# Design review: a minibinder for a bacterial single-stranded DNA-binding protein

The target was a single-stranded DNA-binding protein from the Terrabacteria group, possibly one domain of it.

Target sequence: MNKVILIGRTTKDIELKGDETKVANFTLAVIRNVNKEVTDFIPCVAFNHKAEILEKYVKKGNKVAIQGNIQISKYEKDGKTEYNTQVVVDEVFLQ

Starting binder sequence: GNPDLEPIFLDDDELLLVVLMMQLIIAEDVEYVLRMGVRELRRNVKDPRKAERYVRALRQFAREVEENLDRGGDFEAYMMGRIKQMLRELQAQ

Modelled complex:
């Protein structure tokens, strides 16, 4: 099982990219429940209909709840293996 | 269907309820997660009548989770559809 549940605020307006596959990359600011002075900035990505919903309705600082999954991408940079972690959106709920 | 493609706009209390329902979908111990969710609703929903209405909805959803555990690969999609339906019903009241 690979599932993530987040509630947080977007850090900027969402830009829609792509042609056949629509893509929205965005960051959620999530305040830690135990230590509310700490905010995590969680990179997220949505595709197609979810991406279109986010671009159309979500402005900078808007609160959203998401259900998604963690995906890790592996790539080479300067001869070193690098990892990128994102939350892929499966469902989104808007305020 | 088209209703499933339309966004649902939620207030702070409805966002809390949705997050608690989603936690039940992935719960290993449904009864424990339900008990914690009931506490969160009673603590954070300021209107006591609204809090108890949401507690009843959360208890109903937990029963539906347990009733549908035998579903194969469509369990999560089915339960997510139920969340959206229950939210629309609550908003119509």
């Amino acid at each position: 099982m690979n599932k993530v549940i987040l509630i947080g605020r977007t850090t900027k307006d969402i830009e829609l990219k792509g042609d056949e596959t629509k893509v929205a990359n965005f960051t959620l600011a999530v305040i830690r429940n135990v230590n509310k002075e700490v905010t995590d900035f969680i990179p997220c990505v949505a595709f197609n209909h979810k991406a279109e919903i986010l671009e159309k309705y979500v402005k900078k600082g808007n609160k959203v709840a998401i259900q998604g999954n963690i995906q890790i991408s592996k790539y080479e940079k300067d001869g070193k293996t690098e990892y990128n972690t994102q939350v892929v959106v499966d469902e989104v709920f808007l305020q | 269907g088209n209703p499933d493609l339309e966004p649902i706009f939620l207030d702070d209390d409805e966002l809390l309820l949705v997050v608690l329902m989603m936690q039940l979908i992935i719960a290993e111990d449904v009864e424990y997660v339900l008990r914690m969710g009931v506490r969160e609703l009673r603590r954070n929903v300021k209107d006591p009548r609204k809090a108890e209405r949401y507690v009843r909805a959360l208890r109903q959803f937990a029963r539906e989770v347990e009733e549908n555990l035998d579903r194969g690969g469509d369990f999560e999609a089915y339960m997510m559809g139920r969340i959206k339906q229950m939210l629309r019903e609550l908003q119509a009241q």

All structures and outcomes here were computed, and no affinity was measured.

## The N-terminal segment and the helices beside target F93

Candidate 1 combined L5H, D12W and V18W, and the predicted effect was strongly negative. In the parent sequence, loop residue L5 had lain against target H49. In the first helix, D12 had formed a salt bridge with target K63 and a hydrogen bond to Q95, while V18 had touched target F93. Tryptophan cannot replace that salt bridge, but the candidate had no reliable pose from which to assign blame.

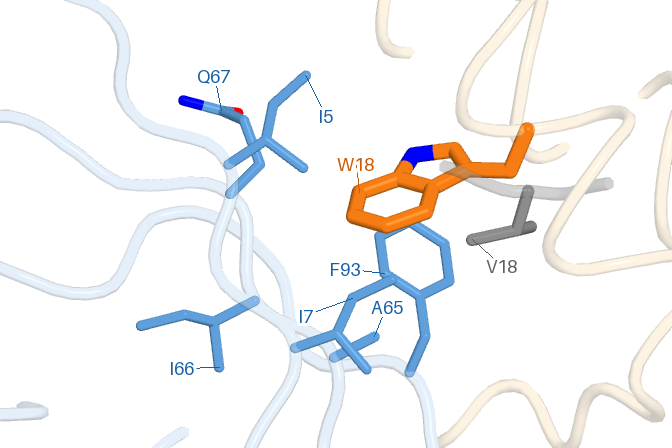
Binder change V18W near target I5, I7, A65, I66, Q67 and F93, with the old side chain gray, the new one orange and target residues blue. These views use one predicted model apiece and draw its polar contacts as dashes; the discussion ignores those that don't recur across predictions.

Candidate 2, with L10H and M80W, also had a large negative predicted effect. Binder L10, in a short strand, had rested on target F93 and hydrogen-bonded to L94, backbone to backbone. M80, in the fourth helix, had covered target Q67, E91 and F93. Swapping aliphatic chains for rigid rings may have crowded this surface, though the complex was too uncertain to show it.

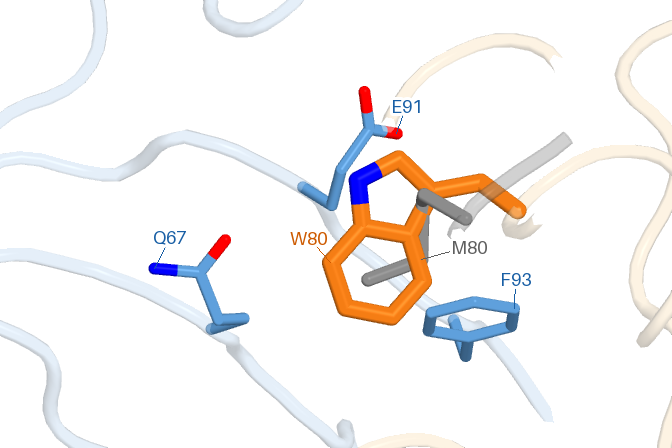
Binder change M80W with target Q67, E91 and F93.

For candidate 3, I8L, F9H and V18W, the predicted effect was negative. Binder L8 gained packing on target F93 and a backbone hydrogen bond with L94, but H9 lost the phenylalanine's contact with target Y57. W18 spread across target I5, I7, A65, I66, Q67 and F93, while binder L15 and M22 lost contacts. The large ring may have displaced its helix neighbors.

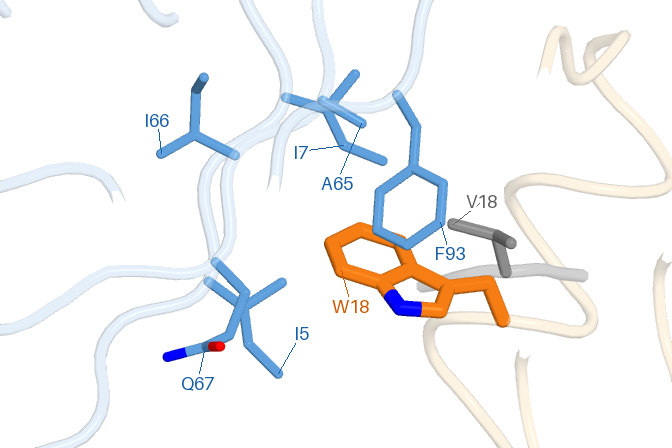
Binder change V18W with target I5, I7, A65, I66, Q67 and F93.

Candidate 4 shortened side chains through I26V and E76D, with a negative predicted effect. Binder V26, in the first helix, still met target M1 and K3 but no longer reached I5. D76, in the fourth helix, kept the salt bridge to target K3. Farther away, binder D12 lost its bridge to target K63 and binder P7 left target I53, suggesting a small shift of the whole binder.

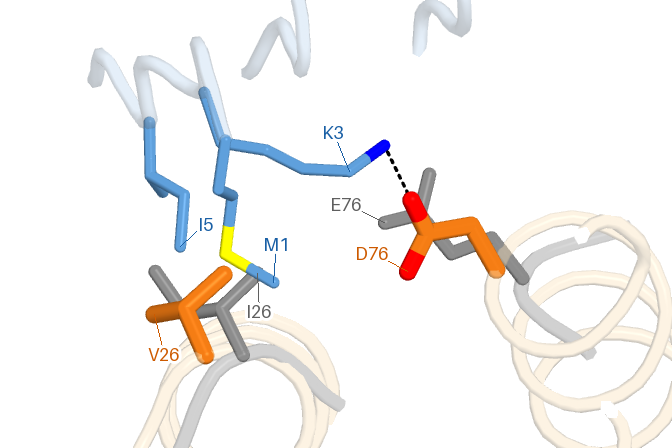
Binder changes I26V and E76D with target M1, K3 and I5.

V18W and V19I made up candidate 5, whose predicted effect was negative. The binder's tryptophan again covered a broad hydrophobic patch, and I19 touched target I7 just as valine had. Binder L15 came away from target K63 and Q95, as in candidate 3. That repetition suggested that bulk at position 18 came at the expense of packing nearby.

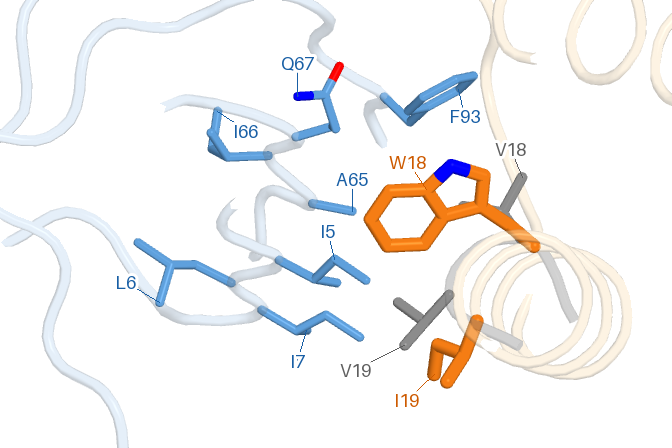
Binder changes V18W and V19I with target I5, L6, I7, A65, I66, Q67 and F93.

The predicted effect of D11E and L15K, in candidate 6, was sharply negative. Binder loop residue D11 had only grazed target Q95, whereas L15 had nestled against target I7, K63 and Q95. No dependable pose emerged. A lysine at position 15 would put positive charge beside target K63 and a hydrophobic side chain, a plausible cost that could not be separated from D11E.

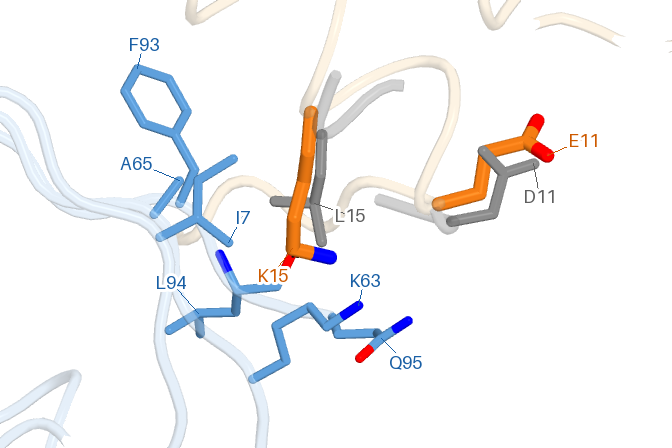
Binder changes L15K and D11E with target I7, K63, A65, F93, L94 and Q95.

Candidate 7 carried L5E and V18N and had a negative predicted effect. Binder E5 kept the backbone hydrogen bond to target H49 but lost the leucine's packing there. N18 still touched target F93, which binder L87 no longer did. A polar amide pressed against an aromatic ring may have been poorly solvated, although neither change was tested alone.

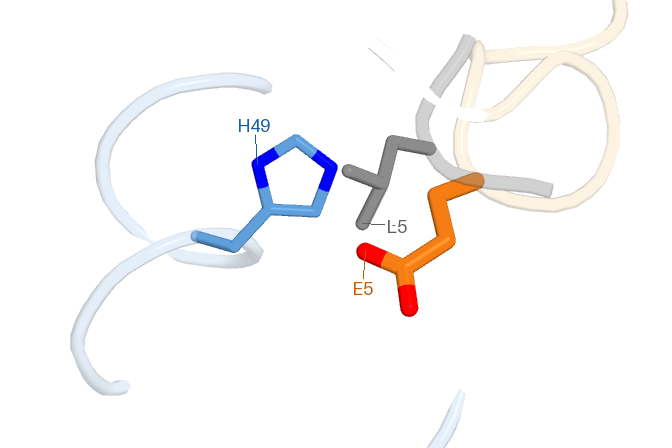
Binder change L5E with target H49.

## The binder strand and the target's C-terminal edge

Candidate 8 paired L10F with D11E, and the predicted effect was heavily negative. Both changes enlarged residues where the binder's strand had run along target F93, L94 and Q95. The model could not place the binder reliably, so no new contacts could be read. D11E had now appeared twice in such candidates, each time with another plausible culprit.

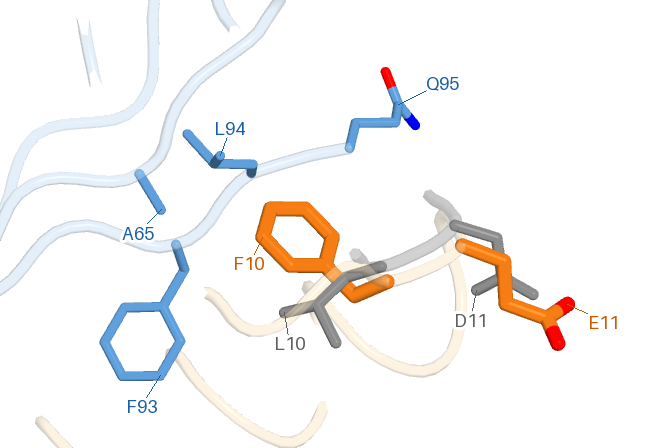
Binder changes L10F and D11E with target A65, F93, L94 and Q95.

A large negative predicted effect followed L5M, L10F and M80A in candidate 9. Binder F10 retained both the packing on target F93 and the backbone bond with L94. However, M5 only brushed target H49 and I53, and A80 reached target E91 but no longer Q67 or F93. Thinner packing at these separate sites could explain the result as readily as the new ring.

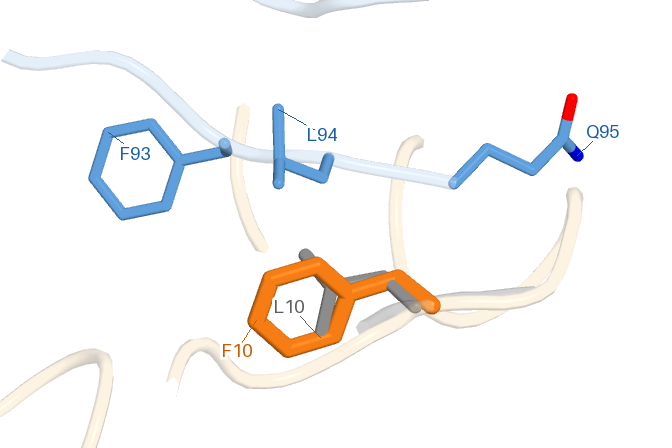
Binder change L10F with target F93, L94 and Q95.

Candidate 10 brought together F9Q, L10F and V19H; its predicted effect was strongly negative. Binder Q9 hydrogen-bonded to the backbone of target Q95 but gave up the packing on Y57 and L94. F10 kept the strand pairing, H19 put a polar ring against target I5, L6 and I7, and binder L5 left target H49. The new hydrogen bond seemed a poor exchange for hydrophobic cover.

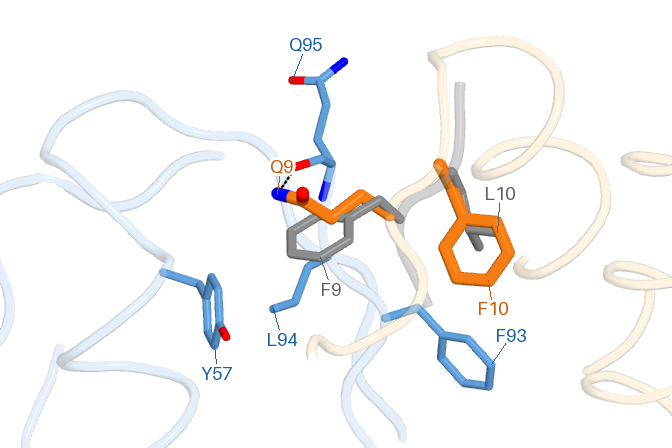
Binder changes L10F and F9Q with target Y57, F93, L94 and Q95.

With P7V, V18L and V19I, candidate 11 gave a negative predicted effect. Binder V7 added target L94 to the proline's partners, I53 and Y57, while L18 and I19 kept their predecessors' contacts. The N-terminal loop rearranged: binder D4 engaged target K56 and Y57, and binder E6 replaced L5 at target H49. The bridge from binder D12 to target K63 disappeared. Proline's rigidity may have helped hold the original arrangement.

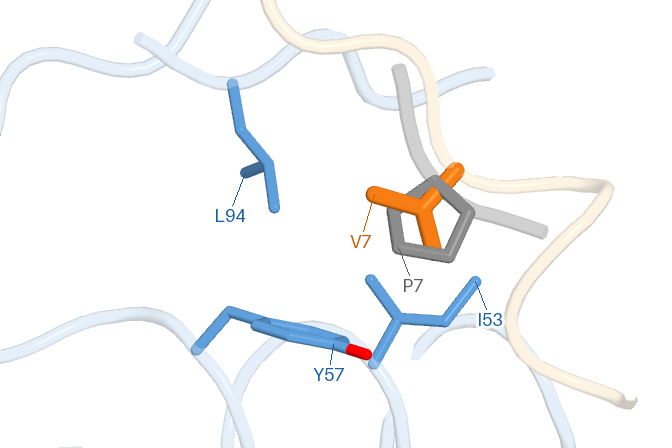
Binder change P7V with target I53, Y57 and L94.

## The fourth helix, the first helix and the flanking loop

Candidate 12 introduced E76S and I83N, and the predicted effect was negative. Binder S76 offered target K3 a hydrogen bond in place of a salt bridge. N83 had no stable target contact, where isoleucine had skimmed F93, and binder D12 again lost target K63. Weaker charge pairing and a less hydrophobic fourth helix were both possible causes.

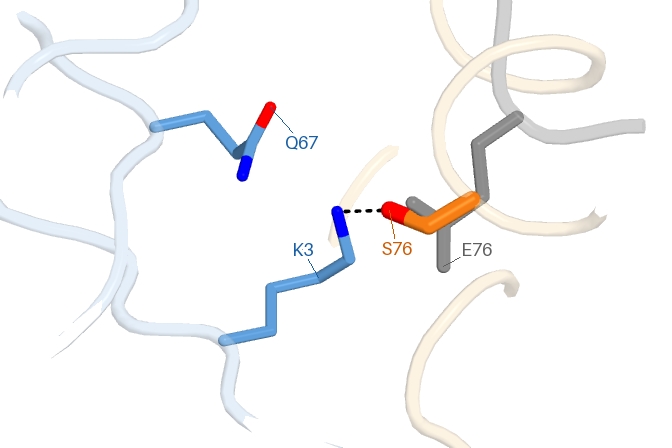
Binder change E76S with target K3 and Q67.

For P7F, F9Y and K84F, in candidate 13, the predicted effect was large and negative. Binder F7 touched target I53, Y57 and L94, but Y9 lost Y57. In the fourth helix, F84 stayed against target F93 and removed a like-charge approach to target K50, at the price of the salt bridge with E91. An aromatic ring was probably a poor partner for that carboxylate.

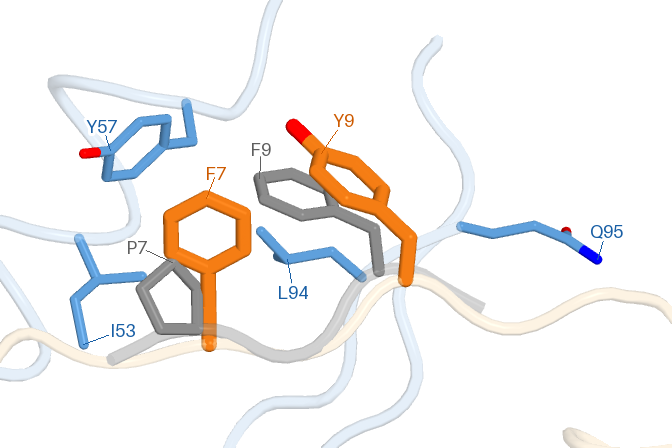
Binder changes P7F and F9Y with target I53, Y57, L94 and Q95.

Candidate 14 combined I26V with Y54H, had a positive predicted effect and became the parent sequence. Binder V26 touched target M1 and K3 and lost I5, as in candidate 4. Position 54, in the third helix, had no lasting target contact before or after, so the contacts did not explain the gain. The contrast with candidate 4 suggested that E76D had been costly, that Y54H helped indirectly, or both.

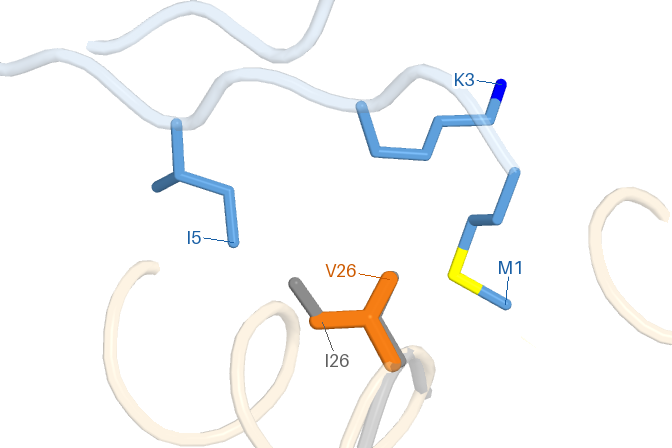
Binder change I26V with target M1, K3 and I5.

Candidate 15 added L10Y and I83P, with a strongly negative predicted effect. Both original residues had packed against target F93 in the new parent sequence, and the candidate yielded no trustworthy pose. Proline could have disrupted the fourth helix, while tyrosine continued the poor showing of rings at binder position 10.

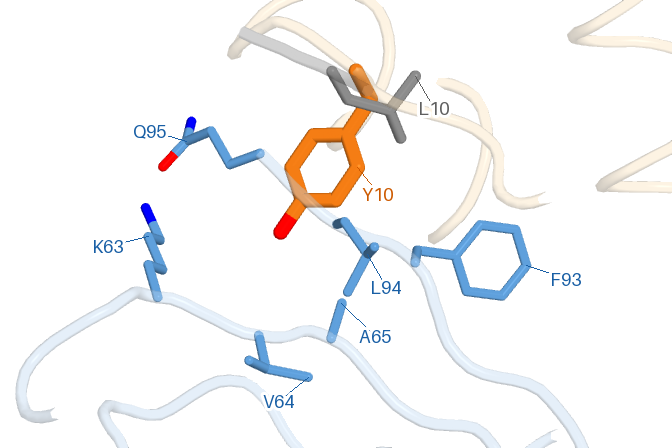
Binder change L10Y with target K63, V64, A65, F93, L94 and Q95.

The predicted effect of candidate 16, L15M and I83L, was positive, and both changes were carried forward. Binder L15 had touched target I7, K63, F93 and Q95; M15 lay along K63, V64, A65, L94 and Q95. L83 remained on target F93, which binder I8 joined and M80 left. Flexible, uncharged methionine may have fitted the strand surface better, and leucine generally favors helices more than isoleucine does. Their contributions were not separated.

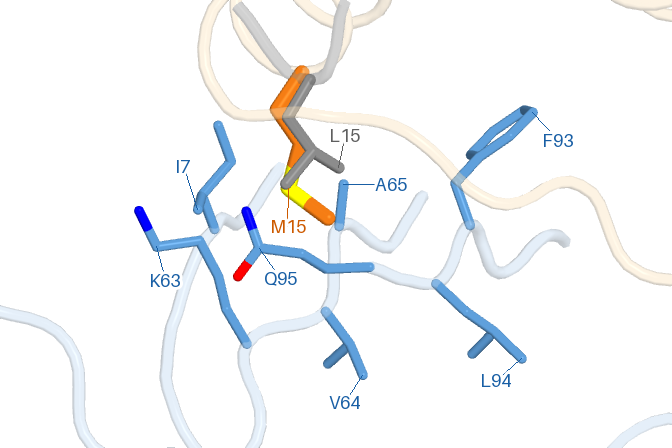
Binder change L15M with target I7, K63, V64, A65, F93, L94 and Q95.

Candidate 17 tried L5E with L69R, and the predicted effect was essentially neutral, leaving the parent sequence in place. Binder E5 again held the backbone hydrogen bond to target H49 without the packing, and binder P7 gained target L94. Loop position 69 stayed clear of the target. The leucine at position 5 therefore looked dispensable, which shifted suspicion in candidate 7 toward V18N.

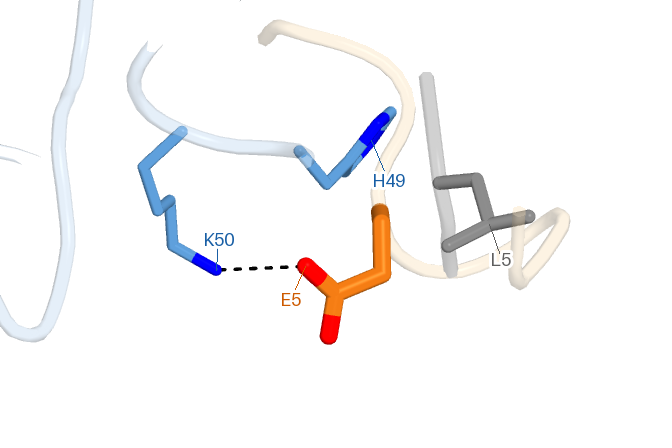
Binder change L5E with target H49 and K50.

F9V and K84R, in candidate 18, produced a steeply negative predicted effect. Binder R84 preserved the salt bridge to target E91 and the packing on F93. V9, however, touched only target Q95, leaving Y57 and L94, and binder L5 and I8 also lost their contacts. The shortened side chain at position 9 was the likelier cause, since every replacement there had lost Y57.

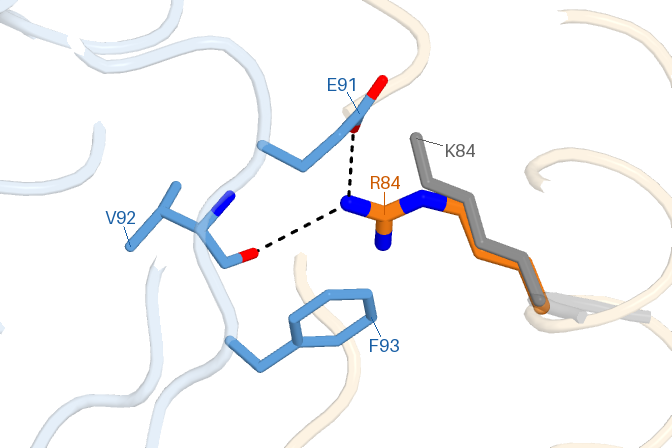
Binder change K84R with target E91, V92 and F93.

Candidate 19 carried L5E, V18A and Y32R; the predicted effect was positive, and all three were kept. Binder E5 and P7 behaved as in candidate 17. Neither A18 nor second-helix position 32 held a steady target contact, and binder L87 left target F93. The neutral result of candidate 17 pointed toward V18A or Y32R as the source of the gain. Alanine may have relieved crowding or stabilized the first helix, but the contacts alone gave no explanation.

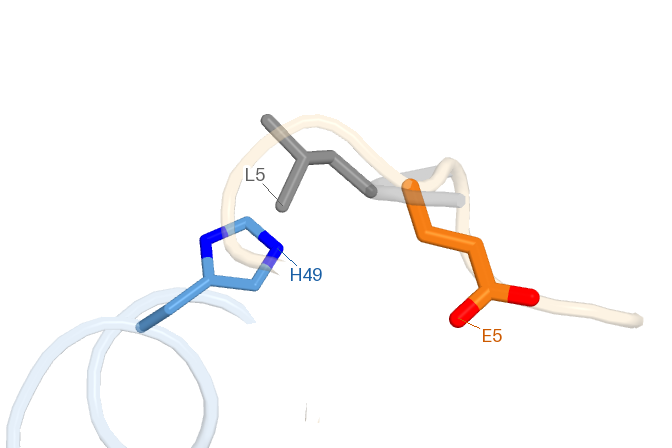
Binder change L5E with target H49.

## The complete interface

Candidate 19 was the best design overall, carrying L5E, L15M, V18A, I26V, Y32R, Y54H and I83L. Its modelled interface was confident, and the combined predicted effect relative to the start was strongly positive.

Final binder sequence: GNPDEEPIFLDDDEMLLAVLMMQLIVAEDVERVLRMGVRELRRNVKDPRKAERHVRALRQFAREVEENLDRGGDFEAYMMGRLKQMLRELQAQ

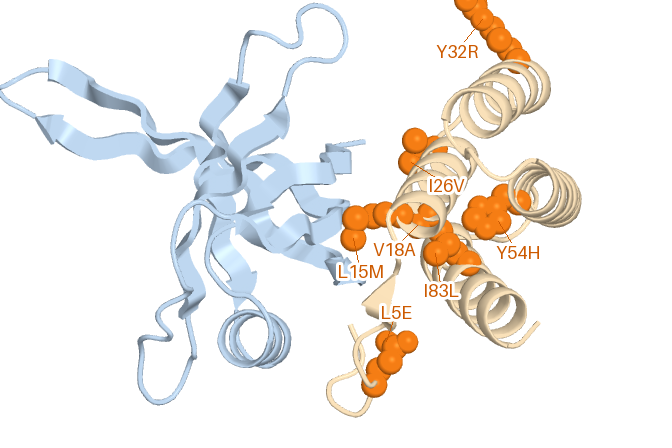
The whole final complex, with the target pale blue, the binder pale orange and side chains that differ from the start as orange spheres.

The predictions favored a short binder strand paired with target L94 through the backbones of I8 and L10, with both side chains on target F93. Phenylalanine at position 9 covered target Y57 and L94, and proline at 7 met those residues and I53. Target H49 took backbone hydrogen bonds from binder P3 and E5, so position 5 did not need a hydrophobic side chain.

On the helices, the predictions favored moderately sized hydrophobic residues: binder M15 against target I7, K63, V64 and A65; V19 against I5 and I7; M22 against I5, Q67 and F93; V26 against M1 and K3; M80 against E91; and L83 against F93. A small alanine suited position 18. Complementary charges completed the site, pairing binder D12 with target K63, E76 with K3, and K84 with E91.

The predictions disfavored rings at binder position 10, replacement of F9, larger or polar residues at 18, lysine at 15, asparagine or proline at 83, and loss of the salt bridges. These cautions all came from combined changes, so the recurring patterns at positions 9, 10 and 18 carried the most weight.